# Refining a minibinder against a hydrogenase maturation protease

The target is a hydrogenase maturation protease from Virgisporangium, possibly a single domain of it, and the binder is a 63-residue miniprotein.

Target sequence: MSTFDSADHRPPSPDHAGRPLVAALGDTNLHDNGVGPAVLQHLAGRGLDVTLVSCDAETTASADFWRDRDLAILVEPICVQPCHPGRVHRMVMPRPGAGSLLVFAVETGDVGNGQGMSPAVAAATRRVADAIAAELTPTDPPVRGRPLPSHRQVQVAMP

Starting design: MKKKERLKIVKAHKKIMKRFFPDAEFTVRKFDDENGVEYFKYYVNGGTAYVYIYDDDDDEEEE

This is the structural model for those sequences.
Amino acid sequence: MSTFDSADHRPPSPDHAGRPLVAALGDTNLHDNGVGPAVLQHLAGRGLDVTLVSCDAETTASADFWRDRDLAILVEPICVQPCHPGRVHRMVMPRPGAGSLLVFAVETGDVGNGQGMSPAVAAATRRVADAIAAELTPTDPPVRGRPLPSHRQVQVAMP
Amino acid sequence: MKKKERLKIVKAHKKIMKRFFPDAEFTVRKFDDENGVEYFKYYVNGGTAYVYIYDDDDDEEEE
Repeated sequence: MSTFDSADHRPPSPDHAGRPLVAALGDTNLHDNGVGPAVLQHLAGRGLDVTLVSCDAETTASADFWRDRDLAILVEPICVQPCHPGRVHRMVMPRPGAGSLLVFAVETGDVGNGQGMSPAVAAATRRVADAIAAELTPTDPPVRGRPLPSHRQVQVAMP
Repeated sequence: MKKKERLKIVKAHKKIMKRFFPDAEFTVRKFDDENGVEYFKYYVNGGTAYVYIYDDDDDEEEE
């Protein structure tokens, strides 16, 4: 029974048109495989206007899941051999339907049964949470004043 | 990065992307940007995907 609602800090706002969505895959019972939920936990206490969802991979493959989001972000473990635990793969791709999907895939070392992440993956969790929070700052370029020109411009996959 | 490792990284990236585009074929090119930062470019249905790979925050200043 996993919940990422932060009732103590800020109750979840009702979902709204265009609200950014951050989804996470992973299982906290499998050591480093808990990186996704850990990122959501770091984000939940920050008062951000974002929907946070812990789910499985098949859910995130649906175009309906990401529909109408101003920003669509996914956090998941990635298995590479040889592994560099905590190394982050920042992927920008077209999402099913329309728009772009930003994926933070974190390399894992130990995904065996057990609690707790290795130090390198725990540190990556914090870096990814900070990167996502930066993506969620006022980034609508037409009106909001100063947009961040870097990631948003590049990740739009401008043909 | 070694060629053998690069191939395994590409395979891992494709596994993630195939969840979203199960019928797609992916063509990949690897680049180094002007700062020497390695990235991968994938040609995929409906557009292009980019992947940058980052280690921890102790990377050297390049300037």

All structures are modelled, and the effect of each sequence change is inferred from those predictions rather than measured.

The binder's third strand pairs with a target strand, with backbone hydrogen bonds running from Y50, Y52 and Y54 to target V92, R90 and V88. Alongside it, the binder's first helix lays A12, I16, M17 and F20 across a largely nonpolar target surface that includes I78, M91, M93 and L101. Salt bridges link binder E5 to target R87 and binder R19 to target E76.

Each design below makes two replacements in the working design, the best so far, and is compared with it.

## E5T and D57H

With E5T and D57H, predicted affinity is essentially unchanged. On the binder's helix, threonine gives up the glutamate's hydrogen bond to target H84 and salt bridge to target R87. Binder D57 only grazed target R127, and histidine finds no lasting partner. These polar contacts seem dispensable here, and the starting sequence remains the working design.

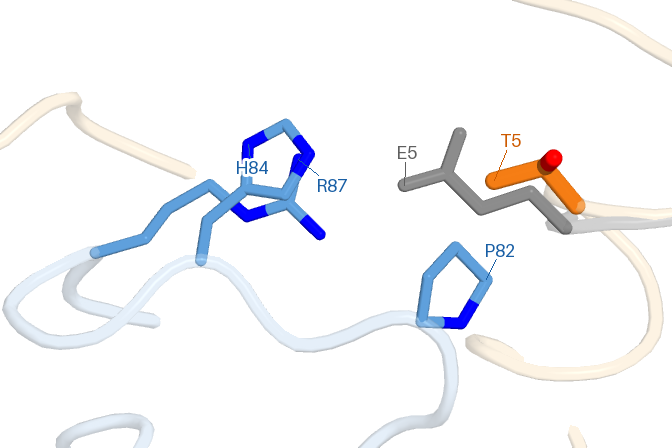
E5T near target P82, H84 and R87, with the old side chain gray, the new one orange and target residues blue. Here and below, any dashes link polar atoms that lie close in one sampled model; the discussion ignores those that don't recur across predictions.

## F21H and I53V

The design carrying F21H and I53V ranks about level and is not adopted. In the binder's loop, histidine still rests on target P94 and adds a hydrogen bond to its backbone. On the strand, the smaller valine keeps isoleucine's contacts with target R87 and H89. Both preserve the existing packing, which may explain the tie.

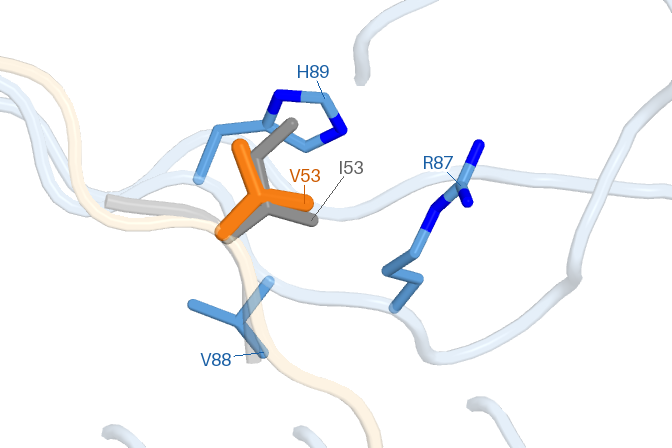
I53V beside target R87, V88 and H89.

## N35R and E61L

N35R and E61L together bring a predicted gain. Neither original loop residue had a stable contact with the target. Leucine now settles against target V88, F104, R127 and A131, a mostly nonpolar patch better suited to a hydrocarbon side chain than to a carboxylate. Binder R35 comes near target R146, a meeting of like charges that is unlikely to help. Leucine is therefore the more plausible cause, though it is not tested alone. Both replacements enter the working design.

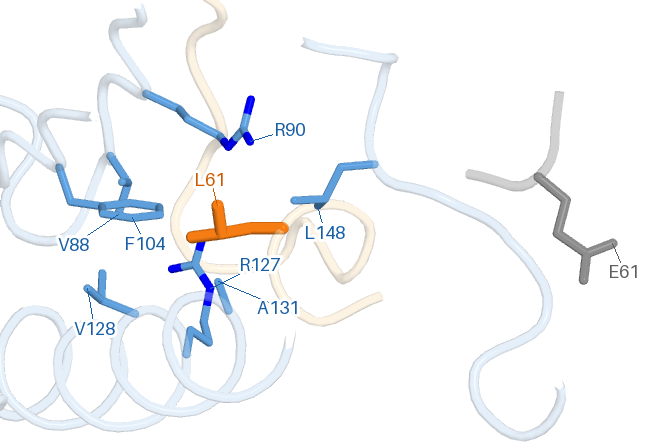
E61L among target V88, F104, R127, V128 and A131, with the old binder laid onto the new pose.

## M17F and D56P

Predicted affinity increases with M17F and D56P. In the working design, binder M17 touches only target M93, whereas phenylalanine spans M91 and M93, whose flexible side chains pack well against aromatic rings.

Binder D56 scarcely reached the target. Proline lies against target G86 and R87, and the backbone at both P56 and D58 now hydrogen-bonds to target R127. Proline may help by stiffening this loop, but either replacement could contribute. Both are carried forward.

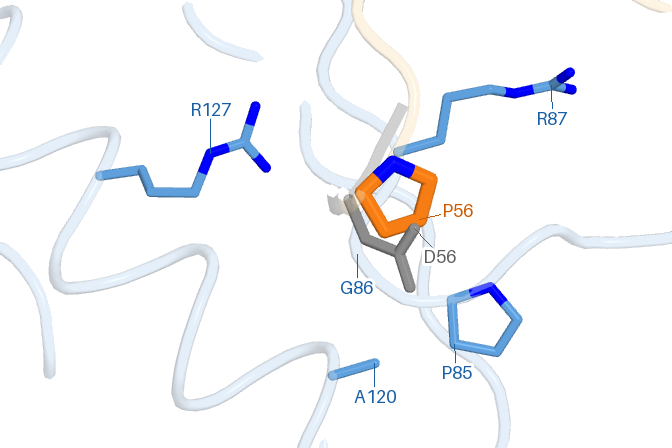
D56P near target P85, G86, R87, A120 and R127.

## H13Y and A49I

Combining H13Y with A49I is computed to be unfavorable. On the helix, tyrosine retains histidine's contacts with target H89 and M91 and also reaches I78. On the strand, isoleucine meets target M93 just as alanine did. Yet the pose shifts, separating binder V51 from target H89 and binder D55 from target R127. The added bulk may not fit between the two proteins, and the pair is dropped.

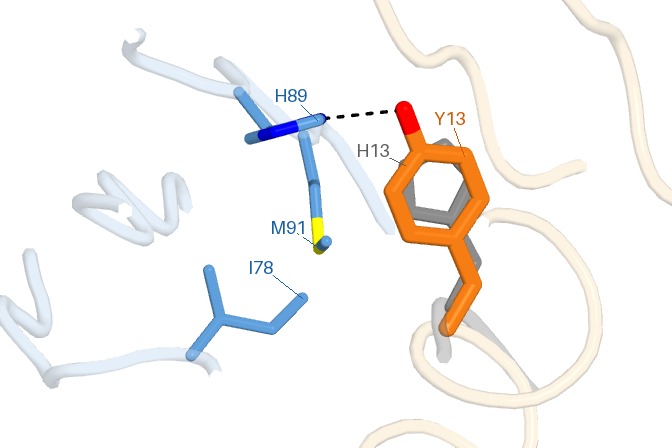
H13Y with target I78, H89 and M91.

## K8E and I53V

Pairing K8E with I53V gives a predicted loss. On the helix, glutamate packs against target Q81, which lysine only brushed, and binder V53 again keeps its contacts with target R87 and H89. The contacts do not explain the decline. Since I53V appeared in an earlier tie, the charge reversal is the likelier suspect, although that tie involved a different background.

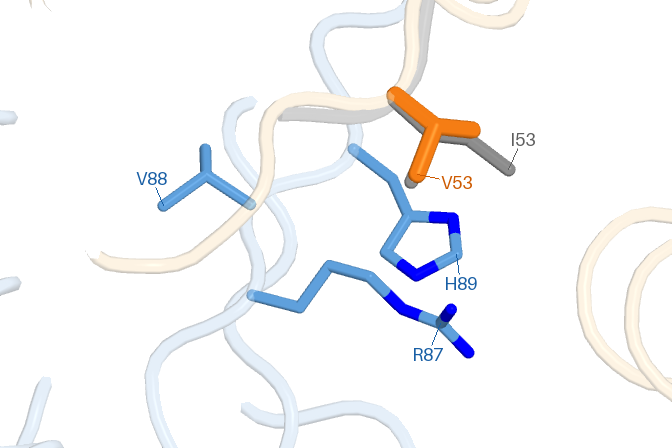
I53V against target R87, V88 and H89.

## K8E and D58V

The combination of K8E and D58V ranks worse. Binder E8 again meets target Q81, but valine loses the backbone hydrogen bond that D58 made to target R127. The pose moves, and binder D55 and P56 release R127 too. A side chain can influence backbone bonds by shaping its loop, which may be happening here.

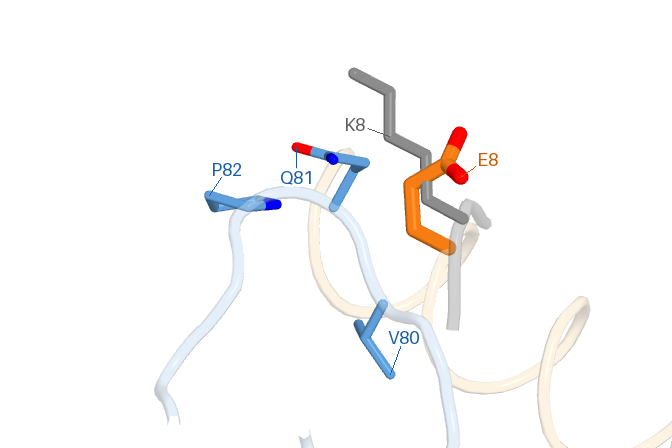
K8E near target V80, Q81 and P82.

## Y52F and D58V

Y52F with D58V is expected to reduce affinity. Phenylalanine lacks tyrosine's hydroxyl but keeps the strand's backbone bond to target R90. With valine at binder position 58, all three loop bonds to target R127 again disappear. Seeing this beside two different replacements suggests that D58V disturbs the loop. The working design stays as it is.

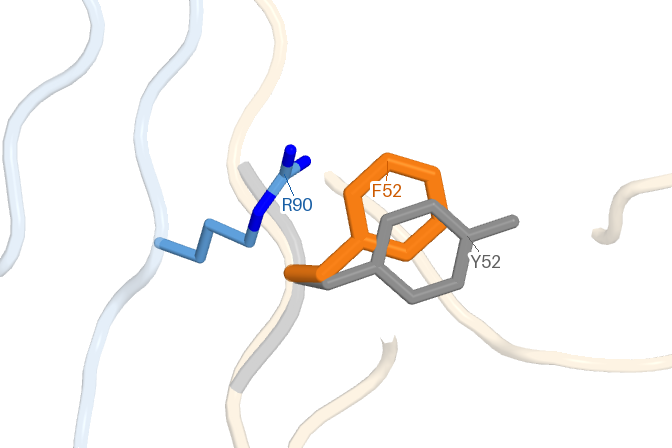
Y52F next to target R90.

## K8W and V51Q

A large predicted loss follows K8W and V51Q. Tryptophan gains packing on target V80 and Q81, while glutamine keeps only M91 of valine's two target partners, H89 and M91. The binder shifts, losing the contacts of I16 with target I78 and A49 with target M93. Valine favors strands and suits nonpolar surroundings, so a flexible polar substitute may be costly, though the bulky tryptophan could also displace the helix.

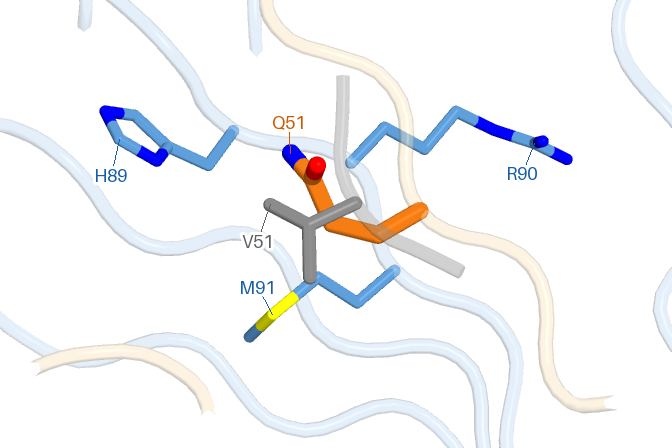
V51Q beside target H89, R90 and M91.

## V51L and E62D

Predicted affinity decreases with V51L and E62D. Leucine, like glutamine before it, holds target M91 but loses H89, and binder I16 also leaves M91. Shape may therefore matter as well as hydrophobicity at this strand position. In the binder's tail, aspartate trades packing on target D130 for R127, while its negative charge remains close to D130.

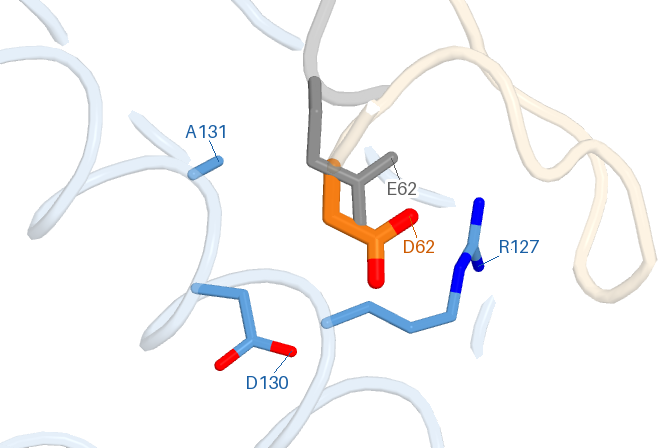
E62D near target R127, D130 and A131.

## A49Q and D55F

The design with A49Q and D55F ranks far worse. Glutamine touches target P94 instead of alanine's partner, M93, and phenylalanine forfeits the backbone bond from binder D55 to target R127. As the pose shifts, binder Y50 and Y52 lose their backbone bonds to the target strand. With one replacement at each end of the binder's strand, either could have loosened the pairing.

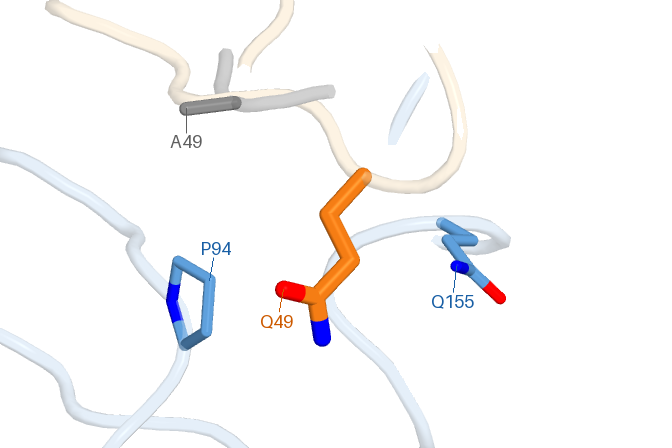
A49Q with target P94 and Q155, the old binder laid onto the new pose.

## E5D and F20E

Together, E5D and F20E are computed to be unfavorable. The shorter aspartate loses the salt bridge to target R87. Binder F20 nestled among target T60, A61, M93, P96 and L101, whereas glutamate only hydrogen-bonds to T60 and touches M93. Because the salt bridge was lost earlier without apparent cost, putting a charge in this nonpolar pocket is the more probable cause.

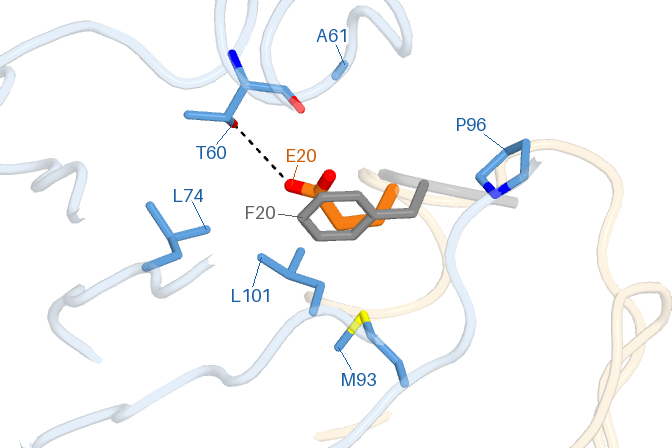
F20E among target T60, A61, L74, M93, P96 and L101.

## A12V and H13K

A12V and H13K are expected to reduce affinity sharply. Valine extends alanine's packing on target I78 to V80 and H89. Lysine stays on target M91 but exchanges histidine's hydrogen bond to H89 for one to the backbone of R90. The binder moves, and its Y50 unpairs from target V92. Extra local contacts seem a poor trade for a disturbed fit.

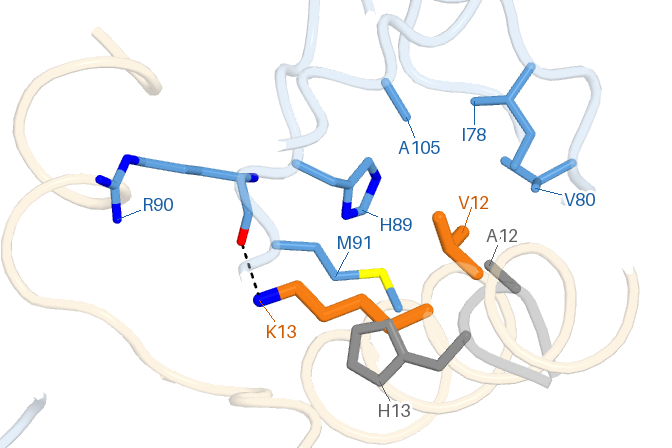
H13K and A12V near target I78, V80, H89, R90 and M91, with the old binder laid onto the new pose.

## I9D and L61Y

Introducing I9D and L61Y produces a predicted loss. Binder I9 made only glancing contacts, and aspartate forms a salt bridge with target R87, though it also approaches the negative target E107. Tyrosine abandons leucine's patch around target F104 to bond with R87, perhaps because its ring fits that patch poorly. In the shifted pose, binder A12 and I16 both leave target I78.

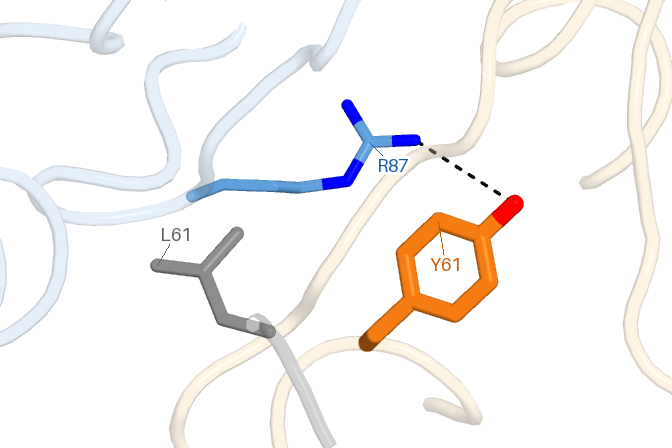
L61Y beside target R87, with the old binder laid onto the new pose.

## K8L and D58Y

K8L plus D58Y ranks below the working design. Leucine, much like lysine, only skims the target around Q81. Tyrosine loses the backbone bond to target R127, and binder D55 loses its own. This echoes D58V and suggests that the loop sits best with aspartate here.

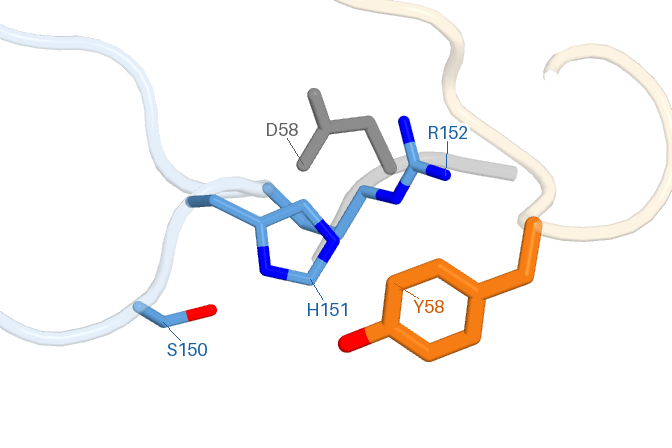
D58Y near target S150, H151 and R152, with the old binder laid onto the new pose.

## I53D and Y54I

Predicted affinity decreases steeply with I53D and Y54I. Aspartate hardly reaches target R87 and H89, against which binder I53 packed. The new I54 keeps the backbone bond to target V88 but packs on V88 instead of R90. Aspartate is a poor strand former and offers little nonpolar surface, so it may account for much of the loss, although the two effects are not separated.

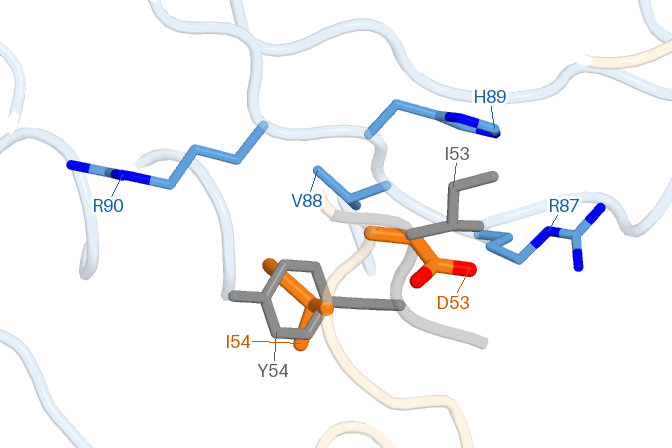
Y54I and I53D along target R87, V88, H89 and R90, with the old binder laid onto the new pose.

## F20V and L61V

Shrinking two side chains through F20V and L61V is computed to be unfavorable. Binder V20 retains only target L101 from the phenylalanine's pocket, and binder V61 has no lasting target contact. The pose also shifts. Valine is nonpolar but apparently too short to fill these sites.

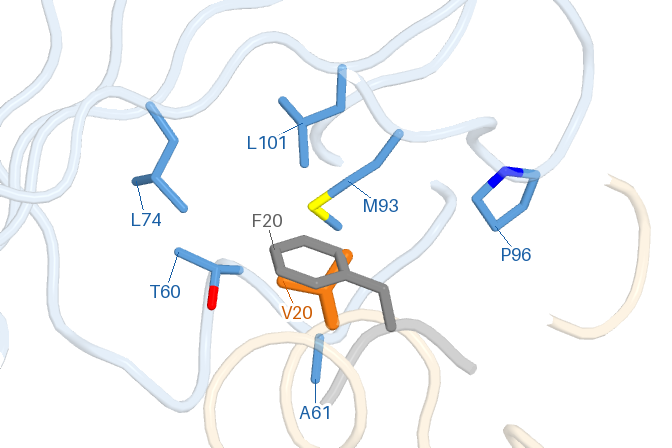
F20V among target T60, A61, L74, M93, P96 and L101.

## R19Y and D55Q

The R19Y and D55Q design ranks worse. Tyrosine packs on target L25, L74 and E76 and hydrogen-bonds to E76, but sacrifices arginine's salt bridge to E76 and bond to T60. Glutamine loses the backbone bond to target R127. The pose changes, with binder F20 slipping off target A61 and P96, so the new packing may come at its neighbor's expense.

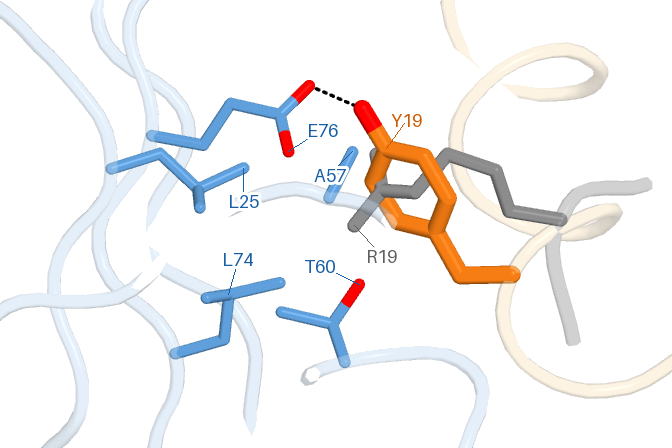
R19Y with target L25, A57, T60, L74 and E76.

## What this target wants from a binder

The best design overall carries M17F, N35R, D56P and E61L. It ranks better than the start, and its interface is modelled with confidence.

Final design: MKKKERLKIVKAHKKIFKRFFPDAEFTVRKFDDERGVEYFKYYVNGGTAYVYIYDPDDDELEE

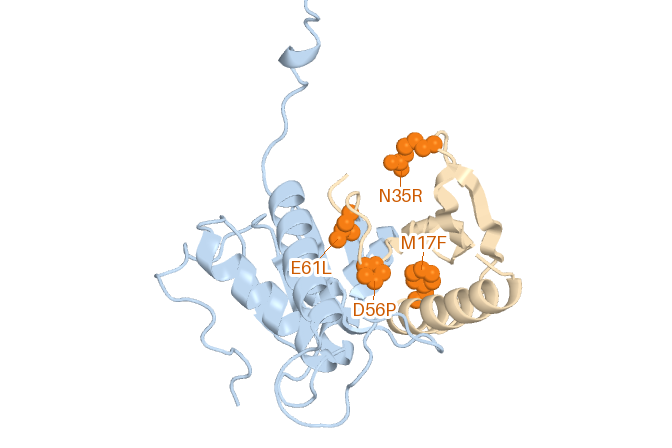
The final complex, with the target pale blue, the binder pale orange and side chains that differ from the start as orange spheres.

Because replacements came in pairs, preferences at single positions remain inferences. The predictions favor an intact strand pairing between binder Y50, Y52 and Y54 and target V92, R90 and V88. Beside it, they favor a small A49 and nonpolar, beta-branched side chains at binder positions 51 and 53.

On the helix, the models favor a small A12 and nonpolar I16 against target I78, H13 bonded to target H89, and a positive R19 facing target E76. Aromatic rings suit binder position 17, over target M91 and M93, and position 20, in the pocket by target L101.

In the tail, they favor D55, P56 and D58 presenting their backbone to target R127, with L61 filling the patch around target V88 and F104.

The predictions argue against charged or undersized side chains in the nonpolar pockets, polar ones at binder positions 51 and 53, and hydrophobic replacements for D58. They also discourage added bulk that wins a local contact while shifting the whole binder.